Side-chain replacements in an antibody Fv modelled against glutaredoxin

The target is glutaredoxin from Venatoribacter cucullus, whose residues carry no prefix: MKYALHYYDTCPFCQRVLAVLPDLKVPVEKRNVMQNRDWAKQQAQATGRTTVPCLLITDDNGKETWLYESADIIRYLKSR

The starting Fv, with heavy (H:) and light (L:) chains each numbered sequentially, is: VH: QVQLVQSGGGVVQPGRSLKLSCLASGYTSTDAWMNWVKQRPGRGLEWIGRIDLEDDKLHYNQDFKDRFTISRDKSKNTLYLQMNSLRPEDTAVYYCARRSSPDMGDWGQGTLVTVSS VL: DIQMTQSPSTLSASVGDRVTITCKASENLKAPVSWYQQKPGKAPKLLIYGDYLLHTGVPSRFSGSGSGTDFTLTISSLQPDDFATYYCGQDDGTTVTFGQGTKVEVK

Folding the sequences together gives this model.
């Protein structure tokens, strides 16, 4: 399982997720969509949405799941 | 679908107080901030402040912080703006707006406040 | 505090015109710009967020661009429904700032 968080620094909902990342048992790649617009494009093509925070979950077979909402992302990541 | 229904406006004399209401429905997430925005007749938008639906944290525009107070009642799903020591320049339409991830995507219909002798 | 200055203040245009509105920030922004449309007697409506992302239901003739201090809203072919006042806005994490508005009116 690989995890990537789409975010930007001043998004207040992104900050809720970012605050828990240091305490997690799993690594999460940080993707600042204001620094690389290709990440926002990838998200839009896959989901029809570009809102952040958004967690990209990639399984060992390369299957992608996109999870929205800071509270749901935090709950999911903490359960790992 | 999010709906913001505003009430509580009217005509008041200078120096008086008024409390505006914004009844919210159509969402369950606390991943939002509720904002108040002022617009004087024929003028632009001026942000007053906001409250975080997660923990009730408050941010204010410093121009309003001394006279205006934002609060809410979770049980009624209602946002409030308490306006004290009203002045003629407070005559405006006041909007509540919900900021989620996209930004302020949901707006109330606006409430007119007239401060006049 | 960040100041947002729009230009022009008023713009006269005809249906079919390409319309460009600019928003200049007093310093380099570290948060995205949003654009709002407002018609007389109505609440503002979100058009663009994240500098360039269309809000749900917004026609593709609207586009946003820019970075740093200079941001642009473009209407590629003005329609009758687009005569309105437009505002840029920015949320820096603690404070929301709006531009003063640009009125787009019939030429």
């Amino acid at each position: 399982m690989k995890y990537a968080l789409h975010y930007y620094d001043t998004c207040p909902f992104c900050q809720r997720v970012l605050a828990v990342l240091p305490d997690l048992k799993v690594p999460v790649e940080k993707r600042n969509v204001m620094q690389n617009r290709d990440w926002a494009k990838q998200q839009a093509q896959a989901t029809g949405r570009t809102t952040v925070p958004c967690l990209l979950i990639t399984d060992d077979n390369g299957k992608e799941t996109w999870l929205y909402e800071s509270a749901d992302i935090i709950r999911y990541l903490k359960s790992r | 679908q999010v709906q913001l229904v505003q009430s509580g406006g009217g005509v008041v004399q200078p120096g008086r107080s008024l409390k505006l209401s914004c009844l919210a429905s159509g969402y369950t997430s606390t991943d939002a901030w509720m904002n108040w925005v002022k617009q004087r007749p024929g003028r632009g938008l001026e942000w007053i402040g906001r409250i975080d639906l997660e923990d009730d944290k408050l941010h204010y525009n410093q121009d309003f912080k001394d006279r205006f107070t934002i609060s809410r009642d979770k049980s009624k799903n209602t946002l409030y703006l308490q306006m004290n020591s009203l002045r003629p320049e407070d005559t405006a339409v006041y909007y509540c707006a919900r900021r989620s991830s996209p930004d302020m995507g949901d707006w109330g219909q606006g409430t007119l406040v007239t401060v006049s002798s | 505090d960040i100041q947002m200055t729009q230009s022009p203040s008023t713009l006269s245009a005809s249906v079919g015109d390409r319309v460009t509105i600019t928003c200049k920030a007093s310093e380099n922004l570290k948060a995205p710009v949003s654009w709002y449309q407002q018609k007389p007697g109505k609440a503002p409506k979100l058009l663009i967020y994240g500098d360039y992302l269309l809000h749900t239901g917004v026609p593709s003739r609207f586009s946003g661009s820019g970075s740093g201090t200079d941001f642009t809203l473009t209407i590629s072919s003005l329609q009758p429904d687009d005569f309105a006042t437009y505002y840029c806005g920015q949320d820096d994490g603690t404070t929301v700032t709006f531009g003063q508005g640009t009125k787009v009116e019939v030429k």

All structures and binding outcomes are computed, and none comes from measurement.

1. L:Gly50Phe + L:Tyr52Trp alters CDR-L2, where the glycine has no stable contact and the tyrosine lies against target Arg37. Incorporating the pair is predicted to boost affinity over the starting design. L:Phe50 reaches Val33 and Met34, while L:Trp52 stays on Arg37. Covering these nonpolar loop residues probably helps, though the larger tryptophan ring may also contribute. This mutant becomes the current lead.

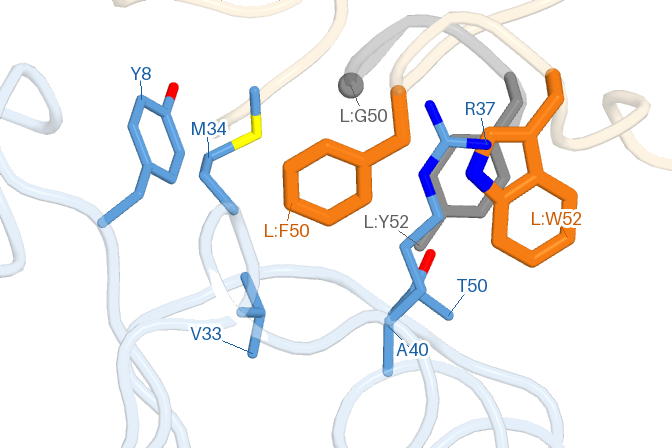
L:Gly50Phe and L:Tyr52Trp near Val33, Met34 and Arg37, with old side chains gray, new ones orange and target residues blue. The close-ups each come from a single predicted structure, whose polar contacts are dashed; only those that persist from model to model count as bonds in the text.

2. L:Pro32Ile + L:Trp52Glu replaces a CDR-L1 proline touching Tyr8 and Met34, and the tryptophan on Arg37. In the model, the pair seems not to matter for binding, and the lead stands. L:Ile32 keeps only Met34, and L:Glu52 forms a salt bridge with Arg37. The new charge pair may simply offset the lost packing.

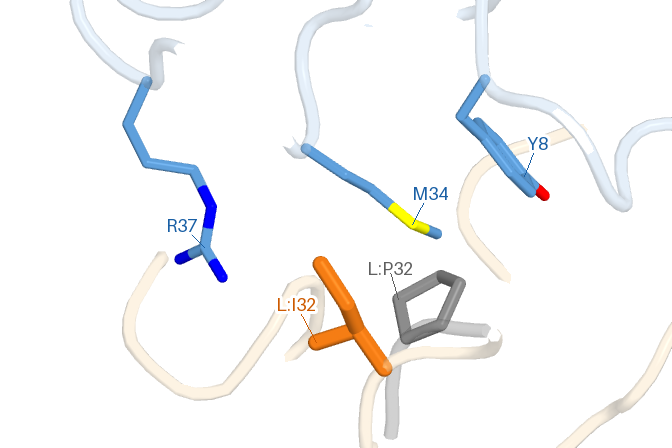
L:Pro32Ile with Tyr8, Met34 and Arg37.

3. H:Asp31Tyr + H:Pro102Ala removes a CDR-H3 proline resting on Tyr8 and a heavily engaged CDR-H1 aspartate. H:Asp31 pairs with Arg16, hydrogen-bonds to the Ser70 side chain and backbone, and touches Phe13 and the like-charged Glu69. Under these replacements, predicted affinity falls sharply, and both are dropped. No reliable complex emerges, but a tyrosine ring plausibly crowds this polar site.

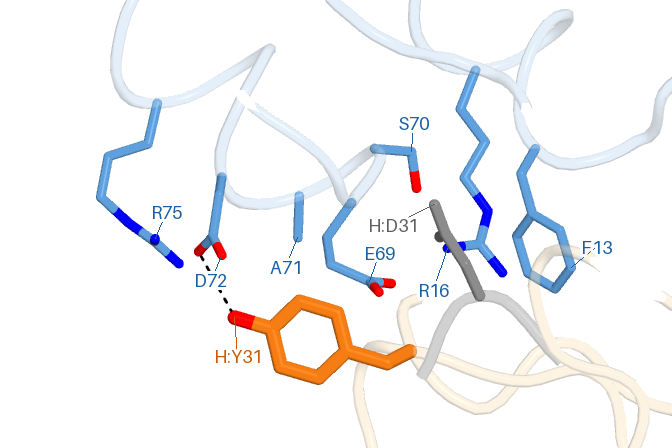
H:Asp31Tyr with Phe13, Arg16, Glu69 and Ser70.

4. H:Asp31Tyr + L:Trp52Tyr changes the same aspartate and restores the original tyrosine opposite Arg37. Incorporating both is expected to reduce affinity greatly, so the lead is kept. The binding geometry is again uncertain. Because the starting design accommodates L:Tyr52, suspicion falls on H:Tyr31.

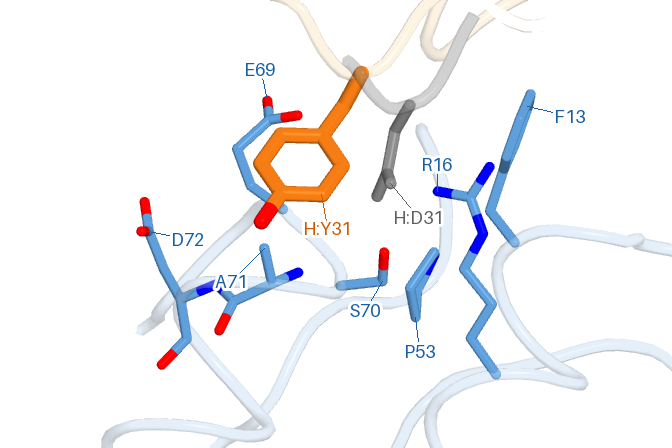
H:Asp31Tyr, overlaid on the earlier pose, with Arg16, Glu69 and Ser70.

5. H:Asp31Glu + H:Ser100Asp lengthens the acid bonded to Arg16 and Ser70 and charges a CDR-H3 serine that grazes Phe13 and Thr51. The pair seems to hurt predicted binding and is discarded. Without a dependable model, the cause is open: glutamate may overreach Ser70, or the added charge may be poorly placed.

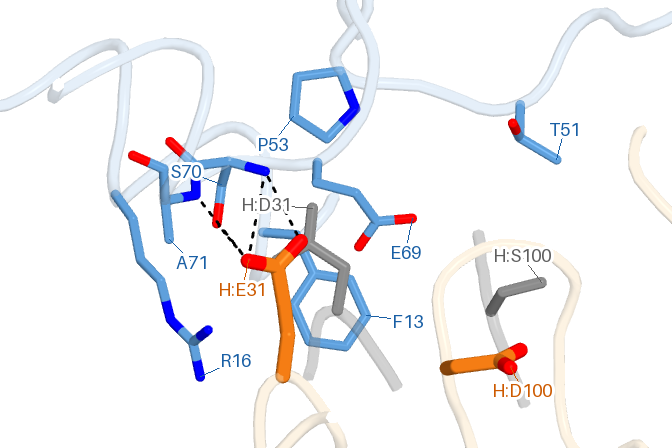
H:Asp31Glu and H:Ser100Asp with Phe13, Arg16, Thr51 and Ser70.

6. H:Asp31Tyr + L:Asp51Asn + L:Trp52Tyr repeats mutant 4 and also neutralizes a CDR-L2 aspartate paired with Arg37. Under this combination, computed affinity drops steeply, and the lead is unchanged. The Fv cannot be placed with confidence. H:Tyr31, common to mutants 3, 4 and 6, is the likeliest cause.

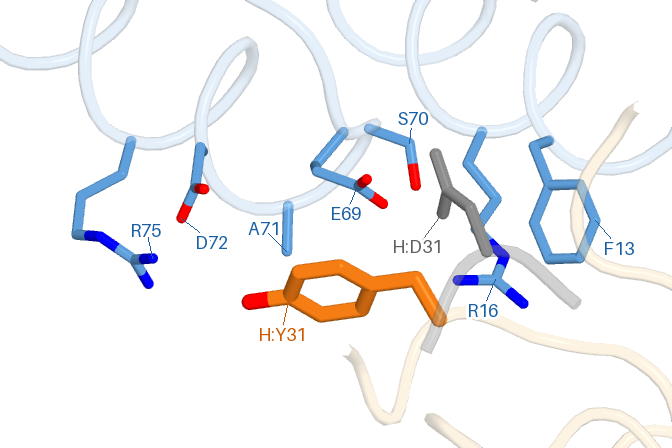
H:Asp31Tyr with Arg16, Glu69, Ser70 and Ala71.

7. H:Glu54Asp + H:Pro102Ala shortens a CDR-H2 glutamate lying against Arg16 and removes the proline on Tyr8. Incorporating these is predicted to leave affinity essentially unaltered, and neither is adopted. H:Asp54 still meets Arg16, while H:Ala102 only brushes Thr51. The alanine appears tolerable, which further implicates the tyrosine in mutant 3.

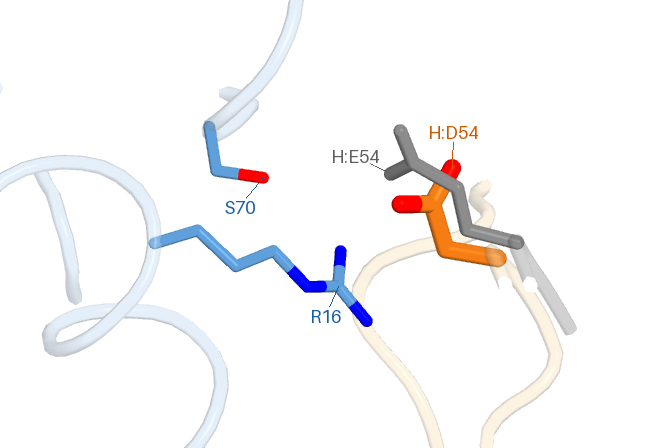
H:Glu54Asp with Arg16 and Ser70.

8. H:Asp31Leu + H:Ser101Thr + H:Pro102Val replaces the aspartate at Arg16 and Ser70, a CDR-H3 serine against Tyr8 and Phe13, and the proline on Tyr8. The set seems to hurt modelled binding severely and is dropped. No trustworthy pose results. Leucine cannot supply the aspartate's hydrogen bonds, although the two branched CDR-H3 residues could also be responsible.

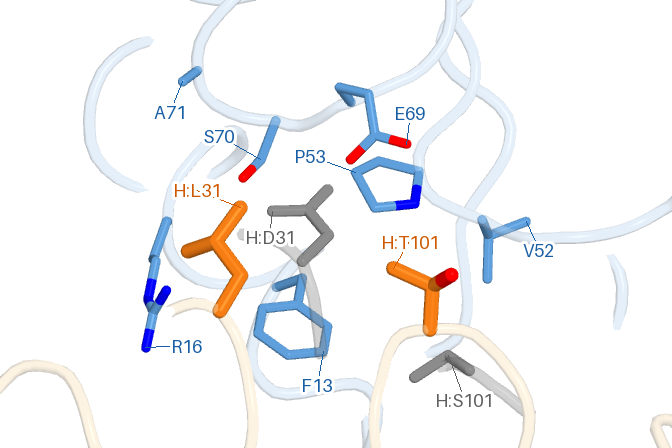
H:Asp31Leu and H:Ser101Thr with Phe13, Arg16, Val52 and Ser70.

9. L:Thr95Pro + H:Glu54Leu changes a CDR-L3 threonine with no lasting target contact and the glutamate against Arg16. Under this pair, predicted affinity moves upward, and the mutant becomes the current lead. H:Leu54 lies on Arg16, and the H:Thr30 backbone gains a hydrogen bond to that arginine. Leucine may suit the arginine's aliphatic stem, while L:Pro95, still without contact, could stiffen its loop.

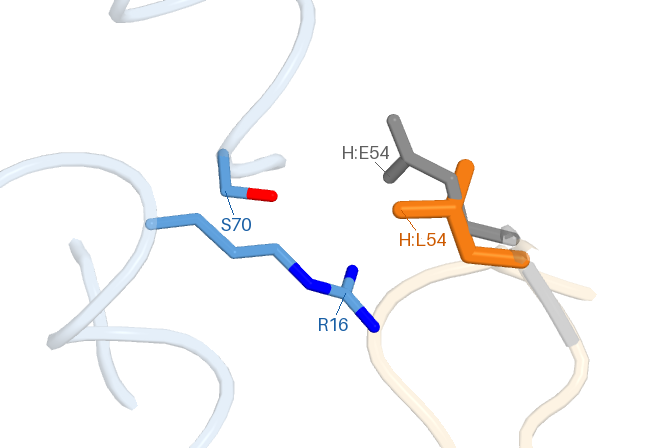
H:Glu54Leu with Arg16 and Ser70.

10. H:Ser29Lys + H:Asp31Ser replaces a CDR-H1 serine hydrogen-bonded to Glu69 and the aspartate that engages Arg16 and Ser70. Incorporating both is expected to reduce affinity, and the lead stands. H:Lys29 finds no stable partner, and H:Ser31 touches Ala71 instead of Ser70. Although H:Arg98 gains a salt bridge with Glu69, this apparently fails to repay the lost CDR-H1 hydrogen bonds.

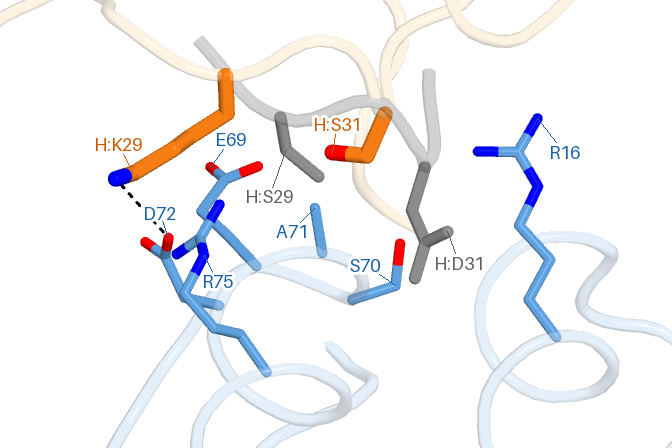
H:Ser29Lys and H:Asp31Ser with Arg16, Glu69, Ser70 and Ala71, the old binder overlaid on the new pose.

11. H:Asp31Ser + L:Ala31His + L:Tyr49Ser changes that aspartate again, a CDR-L1 alanine skimming Tyr8, Thr10 and Met34, and a framework tyrosine hydrogen-bonded to Thr50. The combination seems to help predicted binding greatly and becomes the current lead. H:Ser31 keeps the Ser70 hydrogen bonds, giving up the Arg16 salt bridge but removing a negative charge beside Glu69. L:His31 hydrogen-bonds to Tyr8 and Thr10, L:Ser49 scarcely reaches Thr50, and L:Thr56 gains a bond to the Gly48 backbone. Relieved repulsion and new polar contacts may both contribute. The contrast with mutant 10 suggests that H:Ser31 works best with H:Ser29 intact.

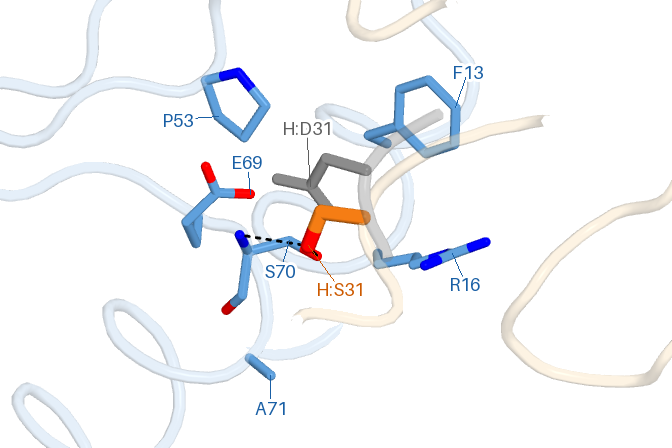
H:Asp31Ser with Arg16, Glu69 and Ser70.

12. H:Leu54Tyr + H:Ser101Leu enlarges the leucine on Arg16 and a serine that hydrogen-bonds to Tyr8, touches Phe13 and bonds backbone to backbone with Val52. Under these replacements, computed affinity moves far downward, and both are discarded. H:Leu101 meets Cys11 and Phe13 and retains the Val52 bond but loses Tyr8. H:Tyr54 stays on Arg16, which loses its bond to H:Thr30. These modest shifts do not readily explain so large a fall.

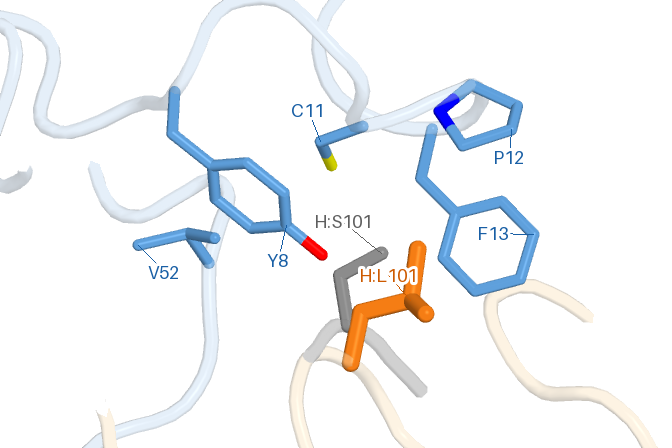
H:Ser101Leu with Tyr8, Cys11, Phe13 and Val52.

13. H:Ala32Pro + L:Ser49Asp alters two residues in marginal contact, with Phe13 and Thr50 respectively. Incorporating the pair is predicted to reduce affinity drastically, so the lead is kept. The complex is too uncertain to interpret. Proline might distort CDR-H1 next to the Ser70 bonds, or aspartate might bury an unpaired charge.

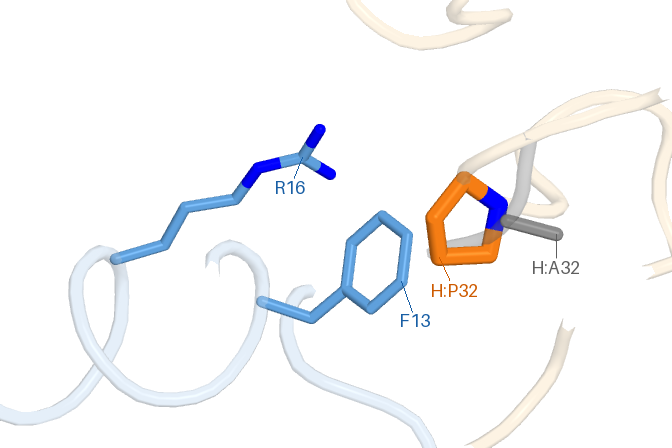
H:Ala32Pro, overlaid on the earlier pose, with Phe13 and Arg16.

14. L:Pro32Lys + L:Phe50Leu replaces the proline on Tyr8 and Met34 and the phenylalanine that now spans Tyr8, Val33, Met34 and Val52. The pair seems to hurt binding in the model and is not retained. L:Lys32 touches only Met34, L:Leu50 loses both valines, and the backbone bond between H:Ser101 and Val52 disappears. Poorer filling of this nonpolar patch is the likely reason.

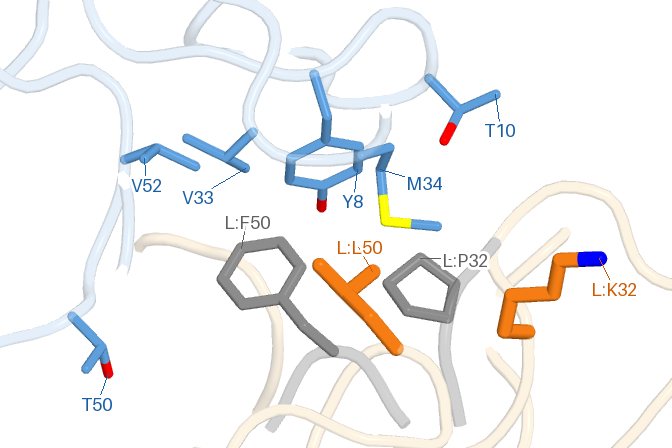
L:Pro32Lys and L:Phe50Leu with Tyr8, Val33, Met34 and Val52.

15. H:Asp52Asn + L:Asp51Glu neutralizes the CDR-H2 aspartate paired with Arg16 and lengthens an aspartate that now only grazes Met34. Under this pair, expected affinity falls steeply, and the lead stands. No credible pose is obtained. Losing the remaining salt bridge to Arg16 is a plausible cause, though the glutamate is not tested separately.

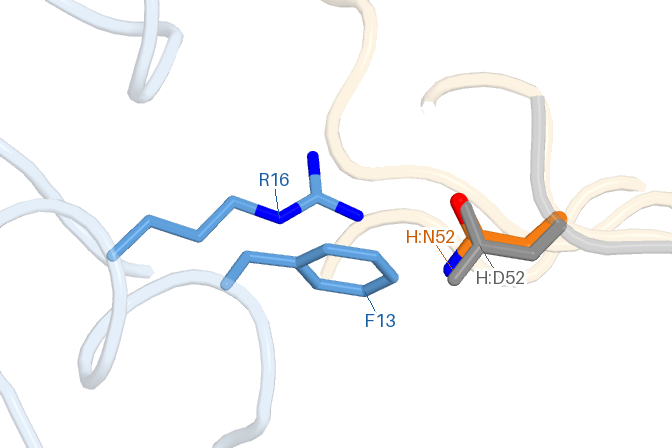
H:Asp52Asn, overlaid on the earlier pose, with Phe13 and Arg16.

16. L:Asp51Asn + L:His55Gln changes two CDR-L2 residues that lightly touch Met34 and Thr50, respectively. Incorporating both is predicted to boost affinity, and the mutant becomes the current lead. L:Gln55 hydrogen-bonds to Thr50, while L:Asn51 remains peripheral. L:Asp92 gains hydrogen bonds to Tyr8 and Thr10 as L:His31 loses its bond to Thr10. Better pairing of these target hydroxyls may account for the gain.

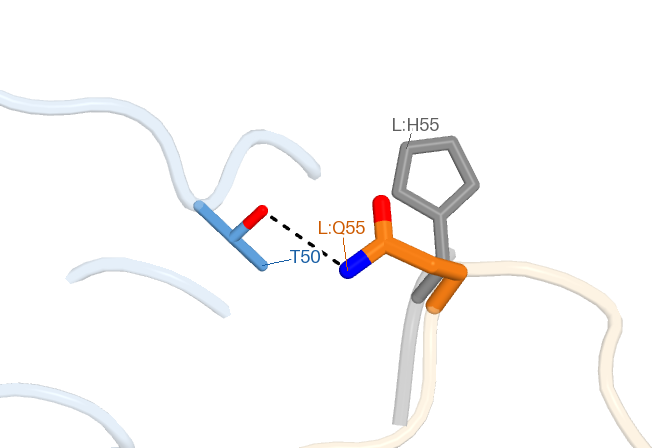
L:His55Gln with Thr50.

17. H:Ser101Phe + L:Pro32Met replaces the serine nestled among Tyr8, Cys11, Phe13 and Val52, and the proline on Tyr8 and Met34. The pair seems to make little difference to predicted binding, and the lead is kept. H:Phe101 meets Cys11, Pro12 and Phe13 and preserves the Val52 backbone bond, while L:Met32 keeps only Tyr8. Gains and losses apparently balance, so bulk at H:101 alone is unlikely to explain mutant 12.

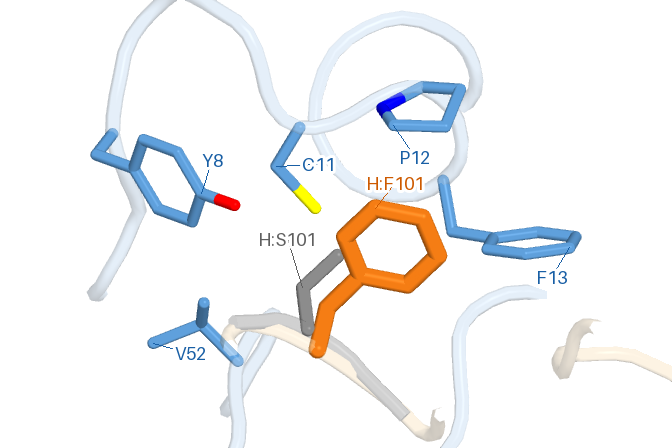
H:Ser101Phe with Tyr8, Cys11, Pro12, Phe13 and Val52.

18. H:Ser31Leu + H:Leu54Asp replaces the serine hydrogen-bonded to Ser70 and the leucine on Arg16. Under these replacements, modelled affinity moves downward, and neither is adopted. H:Leu31 touches Ser70 and Ala71 without hydrogen bonding. H:Asp54 forms a salt bridge with Arg16, but the H:Thr30 bond to that arginine is lost. The added charge pair apparently cannot make up for the missing hydrogen bonds.

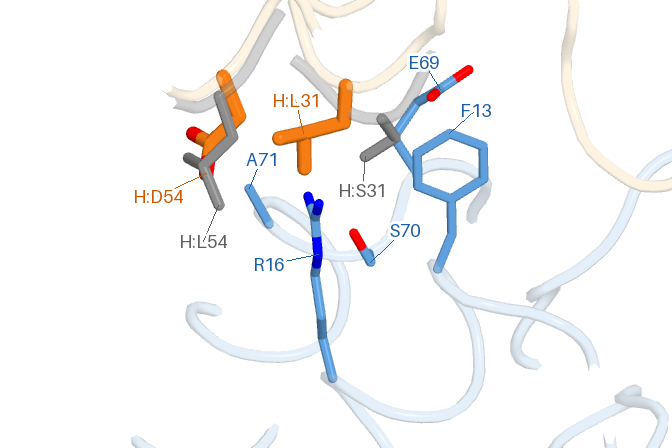
H:Ser31Leu and H:Leu54Asp with Arg16, Ser70 and Ala71.

The best design is mutant 16, which accumulates the replacements of mutants 1, 9, 11 and 16. It has a confidently modelled interface and is predicted to bind far better than the starting Fv. Its sequence is: VH: QVQLVQSGGGVVQPGRSLKLSCLASGYTSTSAWMNWVKQRPGRGLEWIGRIDLLDDKLHYNQDFKDRFTISRDKSKNTLYLQMNSLRPEDTAVYYCARRSSPDMGDWGQGTLVTVSS VL: DIQMTQSPSTLSASVGDRVTITCKASENLKHPVSWYQQKPGKAPKLLISFNWLLQTGVPSRFSGSGSGTDFTLTISSLQPDDFATYYCGQDDGTPVTFGQGTKVEVK

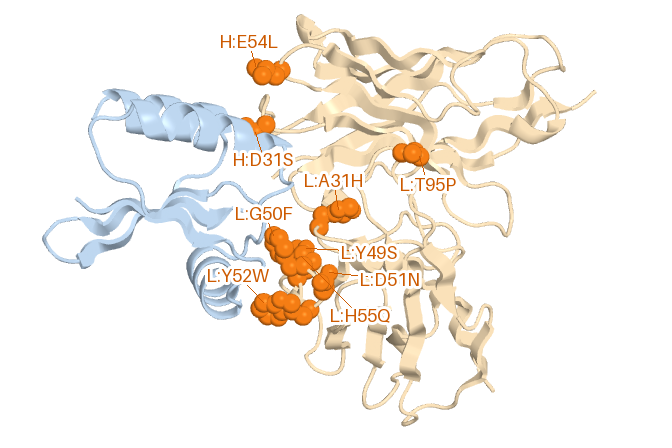
The final complex, with the target pale blue, the binder pale orange and side chains that differ from the start as orange spheres.

On the heavy chain, the predictions favor small hydrogen-bonding residues facing Glu69 and Ser70, namely serine at H:29 and H:31. At Arg16 they favor keeping the H:Asp52 salt bridge, with leucine at H:54 and the H:Thr30 backbone alongside. H:Trp33 covers Pro12 and Phe13, and H:101 bonds to the Val52 backbone, with no evident advantage from a side chain larger than serine.

On the light chain, they favor phenylalanine at L:50 and proline at L:32 over the patch around Tyr8 and Met34, and tryptophan at L:52 along the helix bearing Arg37, Ala40 and Lys41. Polar partners suit the surrounding loops: L:His31 and L:Asp92 at Tyr8 and Thr10, L:Gln55 at Thr50, and L:Thr56 at Gly48.

Because replacements are always combined, individual attributions remain inferences. The predictions argue most consistently against tyrosine or leucine at H:31. More tentatively, they disfavor neutralizing H:Asp52, shrinking L:Phe50, and introducing lysine at H:29, proline at H:32, tyrosine at H:54 or aspartate at L:49. They show no net benefit where a new salt bridge comes at the expense of existing packing or hydrogen bonds.